# Shaping a minibinder against the FKBP-type domain of trigger factor

## The starting design

The starting design is a helical minibinder of 63 residues, set against the FKBP-type prolyl isomerase domain of trigger factor from Streptococcus equi subsp. zooepidemicus. All structures and binding outcomes described here are computed predictions, and none is a measurement.

Target sequence: GDTVVIDFVGSVDGVEFDGGKGDNFSLELGSGQFIPGFEEQLVGAKAGDTVEVNVTFPENYQAEDLAGKAAKFVTTVHEVKAKEVP

Starting binder sequence: MVRRLADLFSRSQIAAIGIMTERGAKRYIRRVLRERGIDLSDRMIRRVFRELIRRHQRMMRSQ

Here is the predicted structure of the unmutated complex.
């Protein structure tokens, strides 16, 4: 699918954490790169949109402090790029 | 050597890795390193991944 360029700010129980903040990240929607539920909430977003992405980390997640927790990522979409095949 | 490789990743990239599946993170790590001319075995990619997860955990616990 399309690639979005995003900023995100994550929180758990309303508390933002430094390990949940990023900028200018390119994510191909539908790639399965991010945990389940994340990418699908960005489908249809346009440049300039802010989307509240709600996900629950898998119980056996590699970042122990996040495993099984519900998180909200306030995600700003800067660009939407069509998939290009060189 | 693993620490030096992990040092190539920004805090923003480490945060992104903390939203990825394990497979997604390893693929991402390999891609970033390949863009810098570094081509590692699967074993070394796994070691870099573990170090970046450790750094992610430190970020969450320090703040």
């Amino acid at each position: 699918g399309d690639t979005v360029v995003i900023d995100f700010v994550g929180s758990v129980d309303g508390v933002e954490f430094d390990g949940g903040k990023g900028d200018n990240f390119s994510l191909e929607l539908g790639s399965g790169q991010f945990i389940p539920g994340f990418e699908e909430q960005l489908v249809g977003a346009k440049a300039g949109d802010t989307v509240e992405v709600n996900v629950t980390f898998p119980e056996n997640y590699q970042a122990e402090d996040l495993a099984g927790k519900a998180a909200k990522f306030v995600t700003t979409v800067h660009e939407v790029k069509a998939k290009e095949v060189p | 050597m693993v620490r030096r490789l992990a040092d190539l990743f920004s805090r923003s990239q480490i945060a992104a890795i903390g939203i990825m599946t394990e497979r997604g993170a390893k693929r991402y790590i390999r891609r970033v390193l390949r863009e810098r001319g570094i081509d590692l075995s699967d074993r070394m990619i796994r070691r870099v991944f573990r170090e970046l997860i450790r750094r992610h955990q430190r970020m969450m616990r320090s703040q």

At the end of helix 2, binder Ile19 sits among target Phe8, Phe34, Phe38 and Phe73, while Met20 lies across target Phe25, Gln33 and Phe34. The binder backbone here hydrogen-bonds to target Gln33, Ile35, Tyr61 and Gln62. Earlier in the helix, Ala15 and Ala16 rest on target Phe8, Ser12 hydrogen-bonds to target Asp23, and Arg11 pairs with target Asp18. Helix 4 runs along target residues 17 to 19 and 62 to 66, where binder Arg61 forms salt bridges with target Glu64 and Asp65.

Each step modifies the current lead, the best design so far, and is judged against it. Replacements always refer to the binder, and because they come in pairs, their individual effects can only be inferred.

## The phenylalanine cluster and its polar rim

Ile19Val + Met20Phe is predicted to impair binding. Both new side chains keep their predecessors' partners, but binder Ser12 loses its hydrogen bonds to target Asp23, and binder Ala15 leaves target Phe8. A smaller residue in the pocket beside a more rigid one may shift how helix 2 sits.

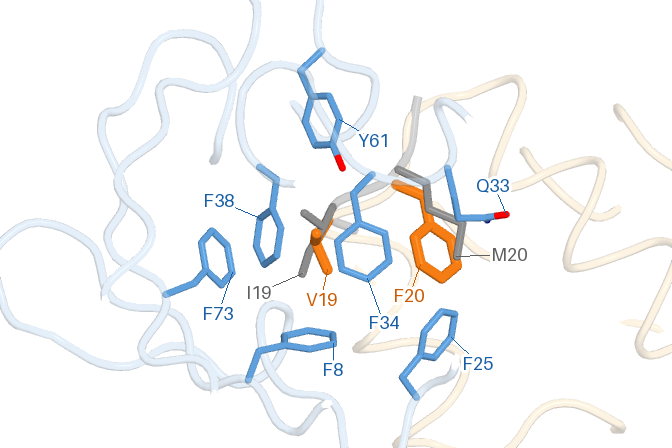
Ile19Val + Met20Phe near target Phe8, Phe25, Phe34 and Phe73, with old side chains gray, new ones orange and target residues blue. In every panel, a dashed line is a polar contact in that particular model; a bond that most other predictions lack is treated as absent in the text.

With Arg27Met + Met59Asn, the prediction is essentially unchanged, and the starting design remains the current lead. In helix 3, Arg27 only grazes target Ser31 and methionine finds no lasting partner. In helix 4, Asn59 loosens the contact Met59 has with target Gly19. Neither side chain appears to carry much of the interface.

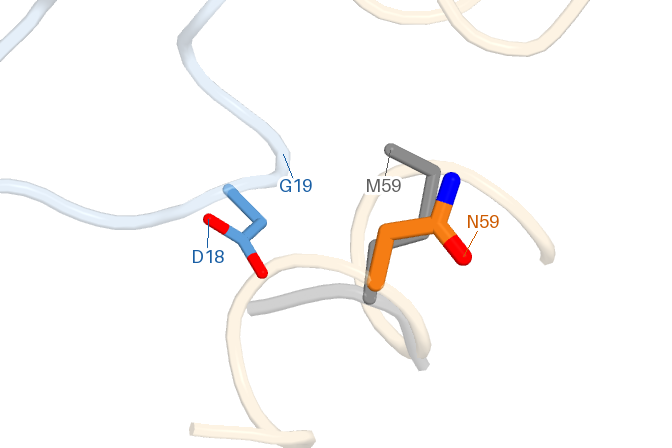
Met59Asn beside target Asp18 and Gly19.

Ala15Glu + His56Asn comes out far behind in the prediction. Where alanine fits against target Phe8 and Gly19, glutamate brings a negative charge close to target Asp18, a likely source of repulsion. Asn56, in helix 4, preserves the hydrogen bond to the backbone of target Gly19 but lacks the histidine's packing there.

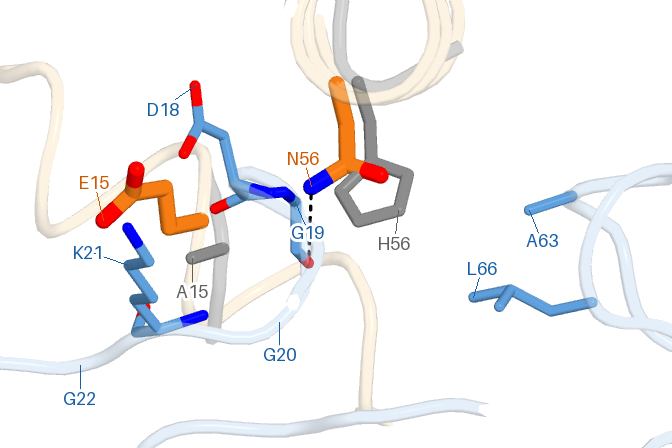
Ala15Glu + His56Asn with target Asp18, Gly19 and Lys21.

Ser12Lys + Gln57Glu is predicted to destabilize the complex severely. Lysine gains a salt bridge with target Asp23 but gives up serine's hydrogen bonds, and both helix 2 alanines part from target Phe8. Glu57 hydrogen-bonds to the backbone of target Glu64, yet places like charges together, and binder Arg61 loses its salt bridge to that residue.

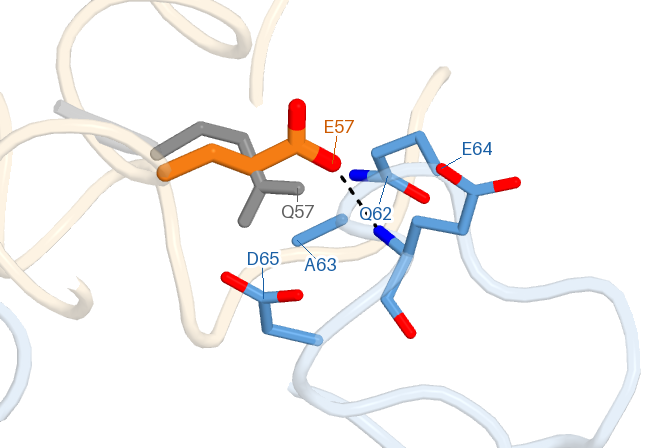
Gln57Glu beside target Ala63, Glu64 and Asp65.

The prediction puts Ile19Thr + Met60Leu behind the current lead. Threonine retains the backbone hydrogen bonds but no longer reaches target Phe8 or Phe38, and its hydroxyl is probably ill suited to an aromatic pocket. Leu60, in helix 4, keeps methionine's contacts with target Phe17 and Leu66 while losing Asp65.

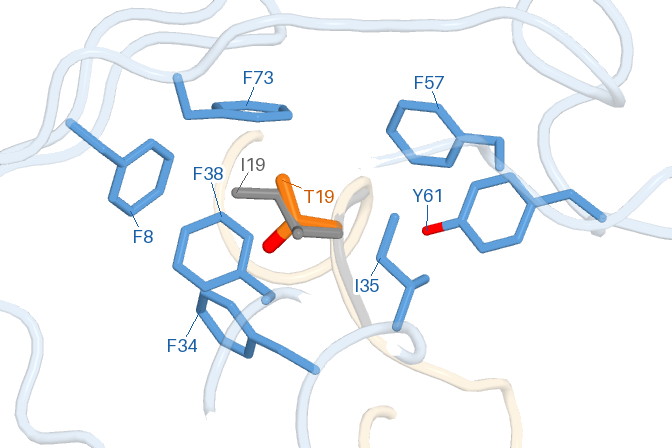
Ile19Thr among target Phe8, Phe34, Phe38 and Phe73.

## Helix 4 and the face of helix 2

Gln57Asp + Met60Leu is predicted to weaken binding. The short aspartate scarcely reaches target Ala63, on which glutamine rests, and adds negative charge near target Glu64, whose salt bridge with binder Arg61 disappears. Leucine again loses target Asp65, this time picking up Gly19.

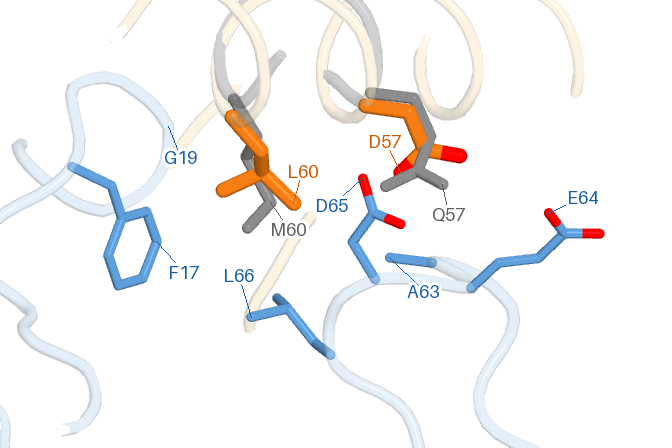
Gln57Asp + Met60Leu with target Phe17, Ala63, Glu64 and Leu66.

For Ala16Arg + Arg61Gln, the predicted loss in stability is large. Arg16 trades alanine's contact with target Phe8 for a hydrogen bond to the backbone of target Ser26. Binder Met20 and Tyr28 both lose target Phe25, as though crowded away. Gln61 hydrogen-bonds to target Asp65 but, being neutral, cannot replace the salt bridges.

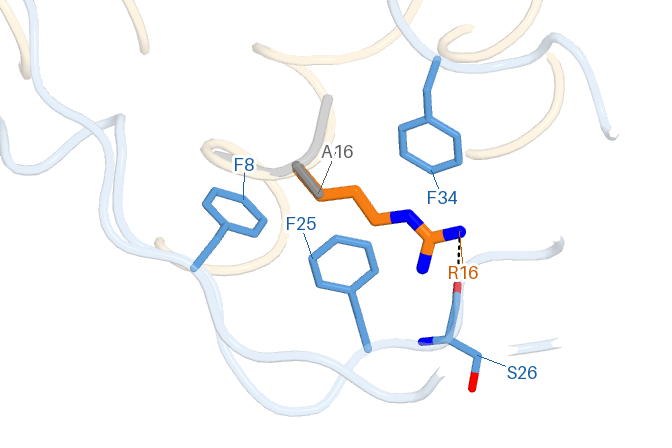
Ala16Arg near target Phe8, Phe25 and Ser26.

Ile19Phe + Phe49Asp is predicted to impair binding greatly. The ring at position 19 leaves target Phe34 and Phe38 for a patch that includes Phe17, Phe57 and Leu66, and the backbone hydrogen bond to target Tyr61 is lost. Hydrophobicity alone seems insufficient without the matching shape. In helix 4, Asp49 largely abandons the contact that Phe49 makes with target Gln62.

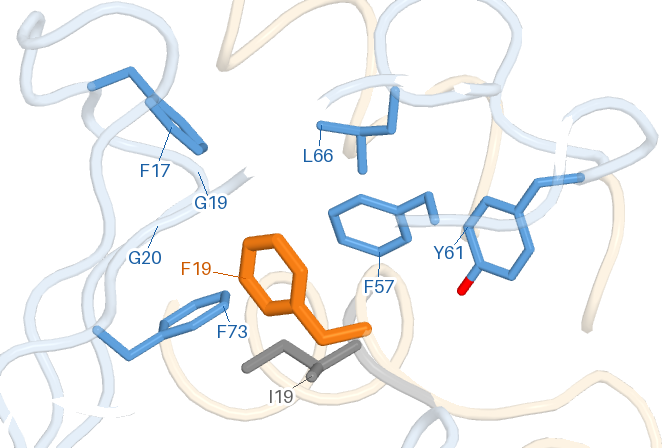
Ile19Phe with target Phe17, Phe57, Tyr61 and Phe73.

Glu22Lys + Met60Thr comes out ahead in the prediction and becomes the current lead. The contacts do not readily explain this: position 22, in helix 3, only brushes target Gln62 before and after, while threonine keeps target Phe17 but gives up Asp65 and Leu66. Elsewhere, binder Ser12 gains target Gly22 and binder Met59 gains target Asp18. Exchanging a negative charge for a positive one may suit this acidic target.

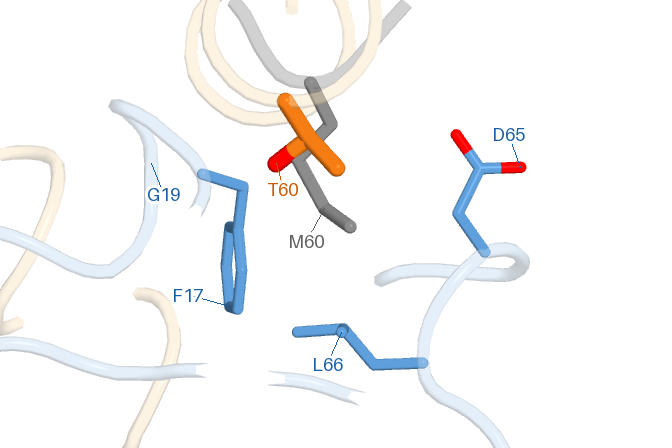
Met60Thr near target Phe17, Asp65 and Leu66.

Ala16Leu + Lys22Tyr is predicted to destabilize the complex markedly. Leucine adds target Phe34 to alanine's partners, but binder Met20 and Tyr28 lose target Phe25, just as they do with arginine here. Bulk at position 16 therefore seems to displace its neighbors. Tyr22 stays as marginal to target Gln62 as lysine and removes the positive charge.

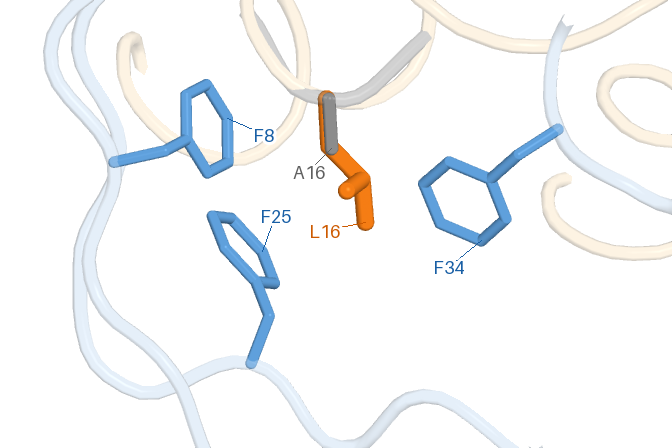
Ala16Leu against target Phe8, Phe25 and Phe34.

Ile17Val + Gln63Arg falls behind in the prediction, for reasons the contacts leave unclear. Valine, in helix 2, keeps the backbone hydrogen bond that Ile17 makes to target Tyr61 in the current lead. The terminal arginine, like glutamine, merely skims target Asp18, and also grazes target Lys21.

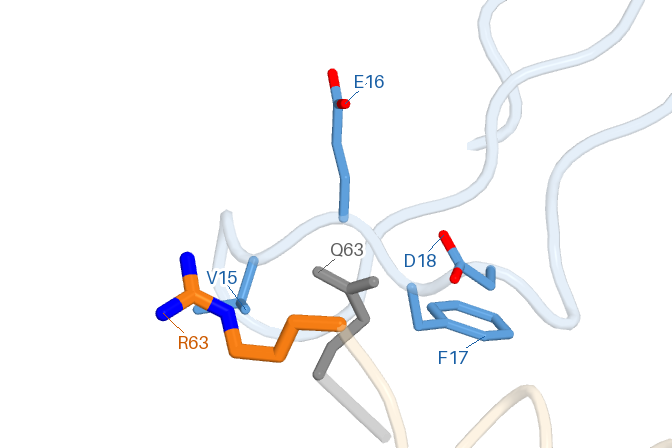
Gln63Arg near target Phe17 and Asp18.

## Helix 3 and the edges of the interface

Gly24His + Ile53Leu is predicted to improve binding, and the pair is carried forward alongside Lys22 and Thr60. Glycine in helix 3 hardly meets target Gln33, whereas histidine lies against target Gly32 and Gln33 and hydrogen-bonds to the Gly32 backbone. Leu53, in helix 4, keeps isoleucine's contact with target Gln62, which binder Lys22 now also engages. The histidine is the likelier contributor, although it is not tested alone.

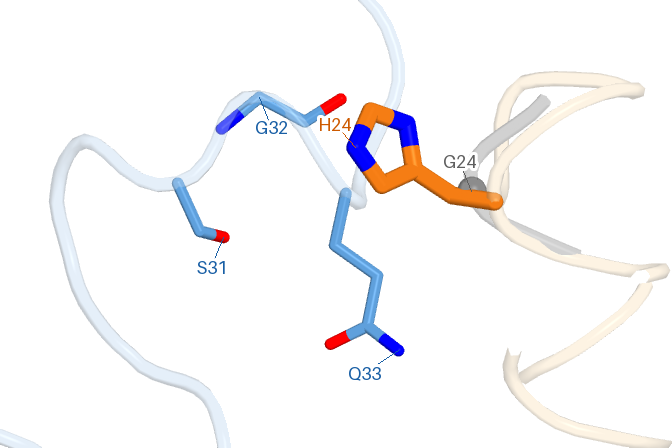
Gly24His beside target Ser31, Gly32 and Gln33.

With Gln57Tyr + Gln63Tyr, the design comes out well behind in the prediction. Tyr57 settles on target Asp65, which glutamine only brushes, and position 63 has no stable partner in either form. Binder Ile17 loses its hydrogen bond to target Tyr61 and binder Lys22 leaves target Gln62, so the added bulk may disturb the fit along this loop.

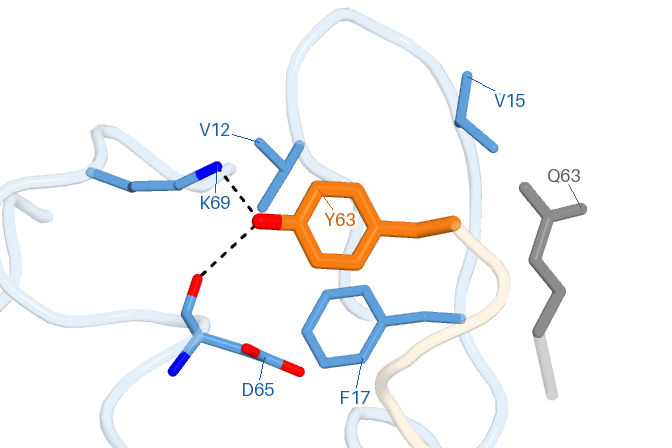
Gln63Tyr near target Val15, Phe17 and Asp65, with the old binder overlaid on the new pose.

A steep decline in binding is predicted for Ser12Lys + His24Ser. Lysine touches target Asp23 without serine's hydrogen bonds or its contact with target Gly22. Ser24 still meets target Gln33 but appears too short to bond with Gly32. Polar anchors are thus lost on separate sides of the pocket.

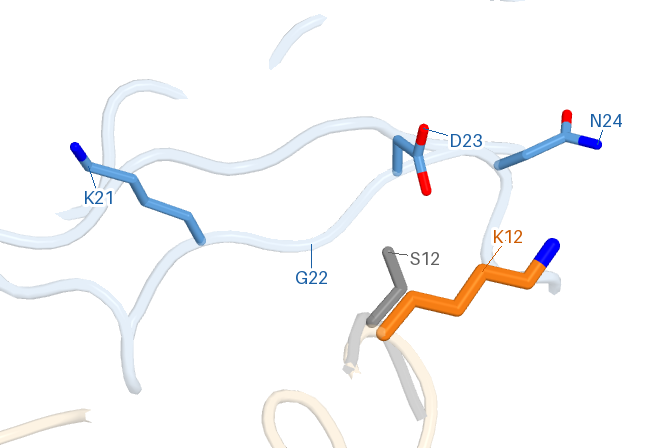
Ser12Lys beside target Gly22 and Asp23.

## Side chains facing the target's loops and strands

Ala15His + Ala16Ser is predicted to destabilize the complex profoundly. The alanines rest on target Phe8 and Phe25 respectively, but the variant cannot be placed reliably, so its contacts are unknown. A bulky ring and a hydroxyl may be hard to accommodate on this close, nonpolar surface.

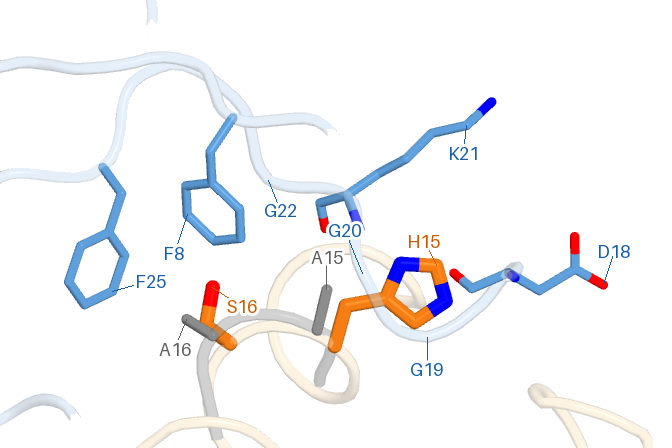
Ala15His + Ala16Ser with target Phe8, Gly19 and Phe25.

Met20Leu + His24Asn trails far behind in the prediction. Leucine reproduces methionine's contacts, while asparagine keeps target Gln33 but loses both the packing and the hydrogen bond at Gly32. Binder Lys22 also leaves target Gln62. The resemblance to the Ser24 variant points toward the histidine, though a cost from branching at position 20 remains possible.

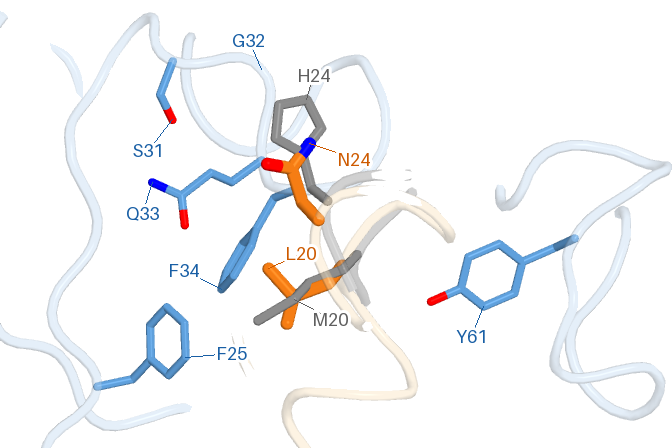
Met20Leu + His24Asn near target Phe25, Gly32, Gln33 and Phe34.

Ser12Lys + Ile19Val is predicted to impair binding. Lysine again lacks the hydrogen bonds to target Asp23, and valine here falls short of target Phe8 and Phe38. The setback is milder than in the other Lys12 variants, suggesting that the accompanying replacements there share the cost.

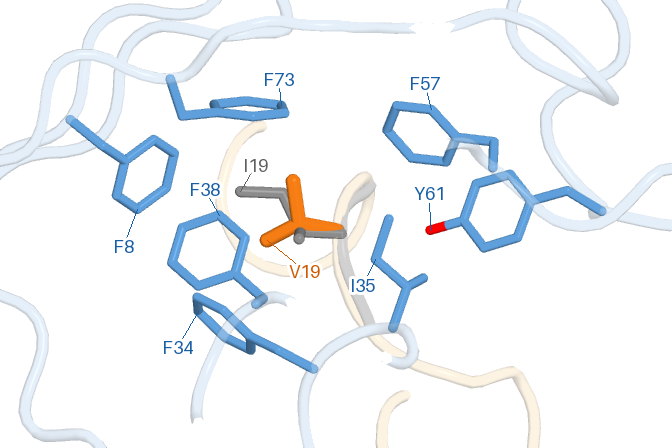
Ile19Val among target Phe8, Phe34, Phe38 and Phe73.

The prediction places His56Phe + Gln57Glu far behind the current lead. Phenylalanine extends to target Ala63 and Leu66 but cannot make histidine's hydrogen bond to the target Gly19 backbone. Glu57 bonds to the backbone of target Glu64, yet brings its charge near Asp65, probably an unfavorable exchange.

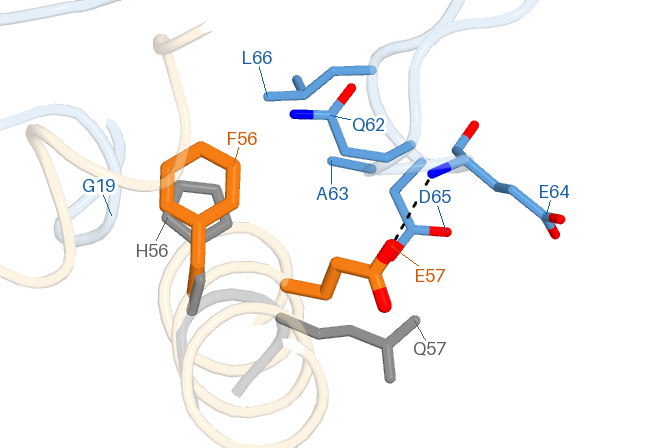
His56Phe + Gln57Glu with target Gly19, Ala63, Glu64 and Asp65.

## The final design

The best design overall carries Glu22Lys + Gly24His + Ile53Leu + Met60Thr. It comes out far ahead of the starting design in the prediction, with a confidently modelled interface.

Final binder sequence: MVRRLADLFSRSQIAAIGIMTKRHAKRYIRRVLRERGIDLSDRMIRRVFRELLRRHQRMTRSQ

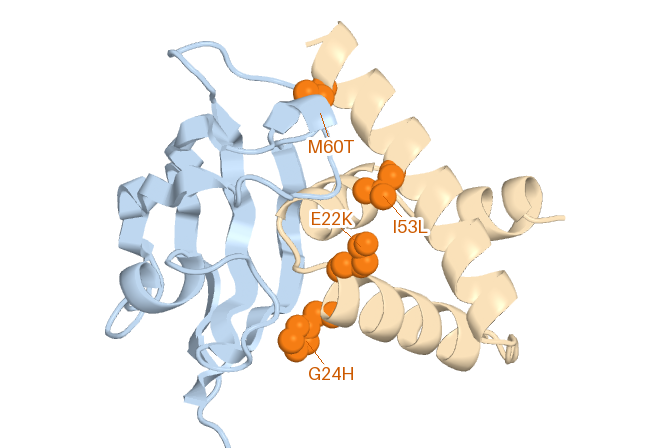
The final complex, with the target pale blue, the binder pale orange and side chains that differ from the start as orange spheres.

## What the target wants from a binder

The predictions favor a close fit to the target's phenylalanine cluster, with isoleucine at binder position 19, methionine at 20 and the surrounding backbone hydrogen bonds intact. Smaller, polar and aromatic replacements at 19 all appear in designs predicted to bind less well. Alanine is preferred at binder positions 15 and 16, where there seems to be little room.

Around this core, the predictions favor binder Ser12 bonded to target Asp23, and histidines at binder positions 24 and 56 that both pack and hydrogen-bond against target Gly32 and Gly19. Binder Lys22, Phe49 and Leu53 meet target Gln62, Thr60 suffices against target Phe17, and Arg11 and Arg61 complement the acidic rim. Binder positions 27 and 59 appear tolerant.

With the caution that every replacement is judged in a pair, the predictions argue against acidic side chains at binder positions 15 and 57, bulk at 15 and 16, and exchanging a well-placed hydrogen bond for a longer or more hydrophobic side chain.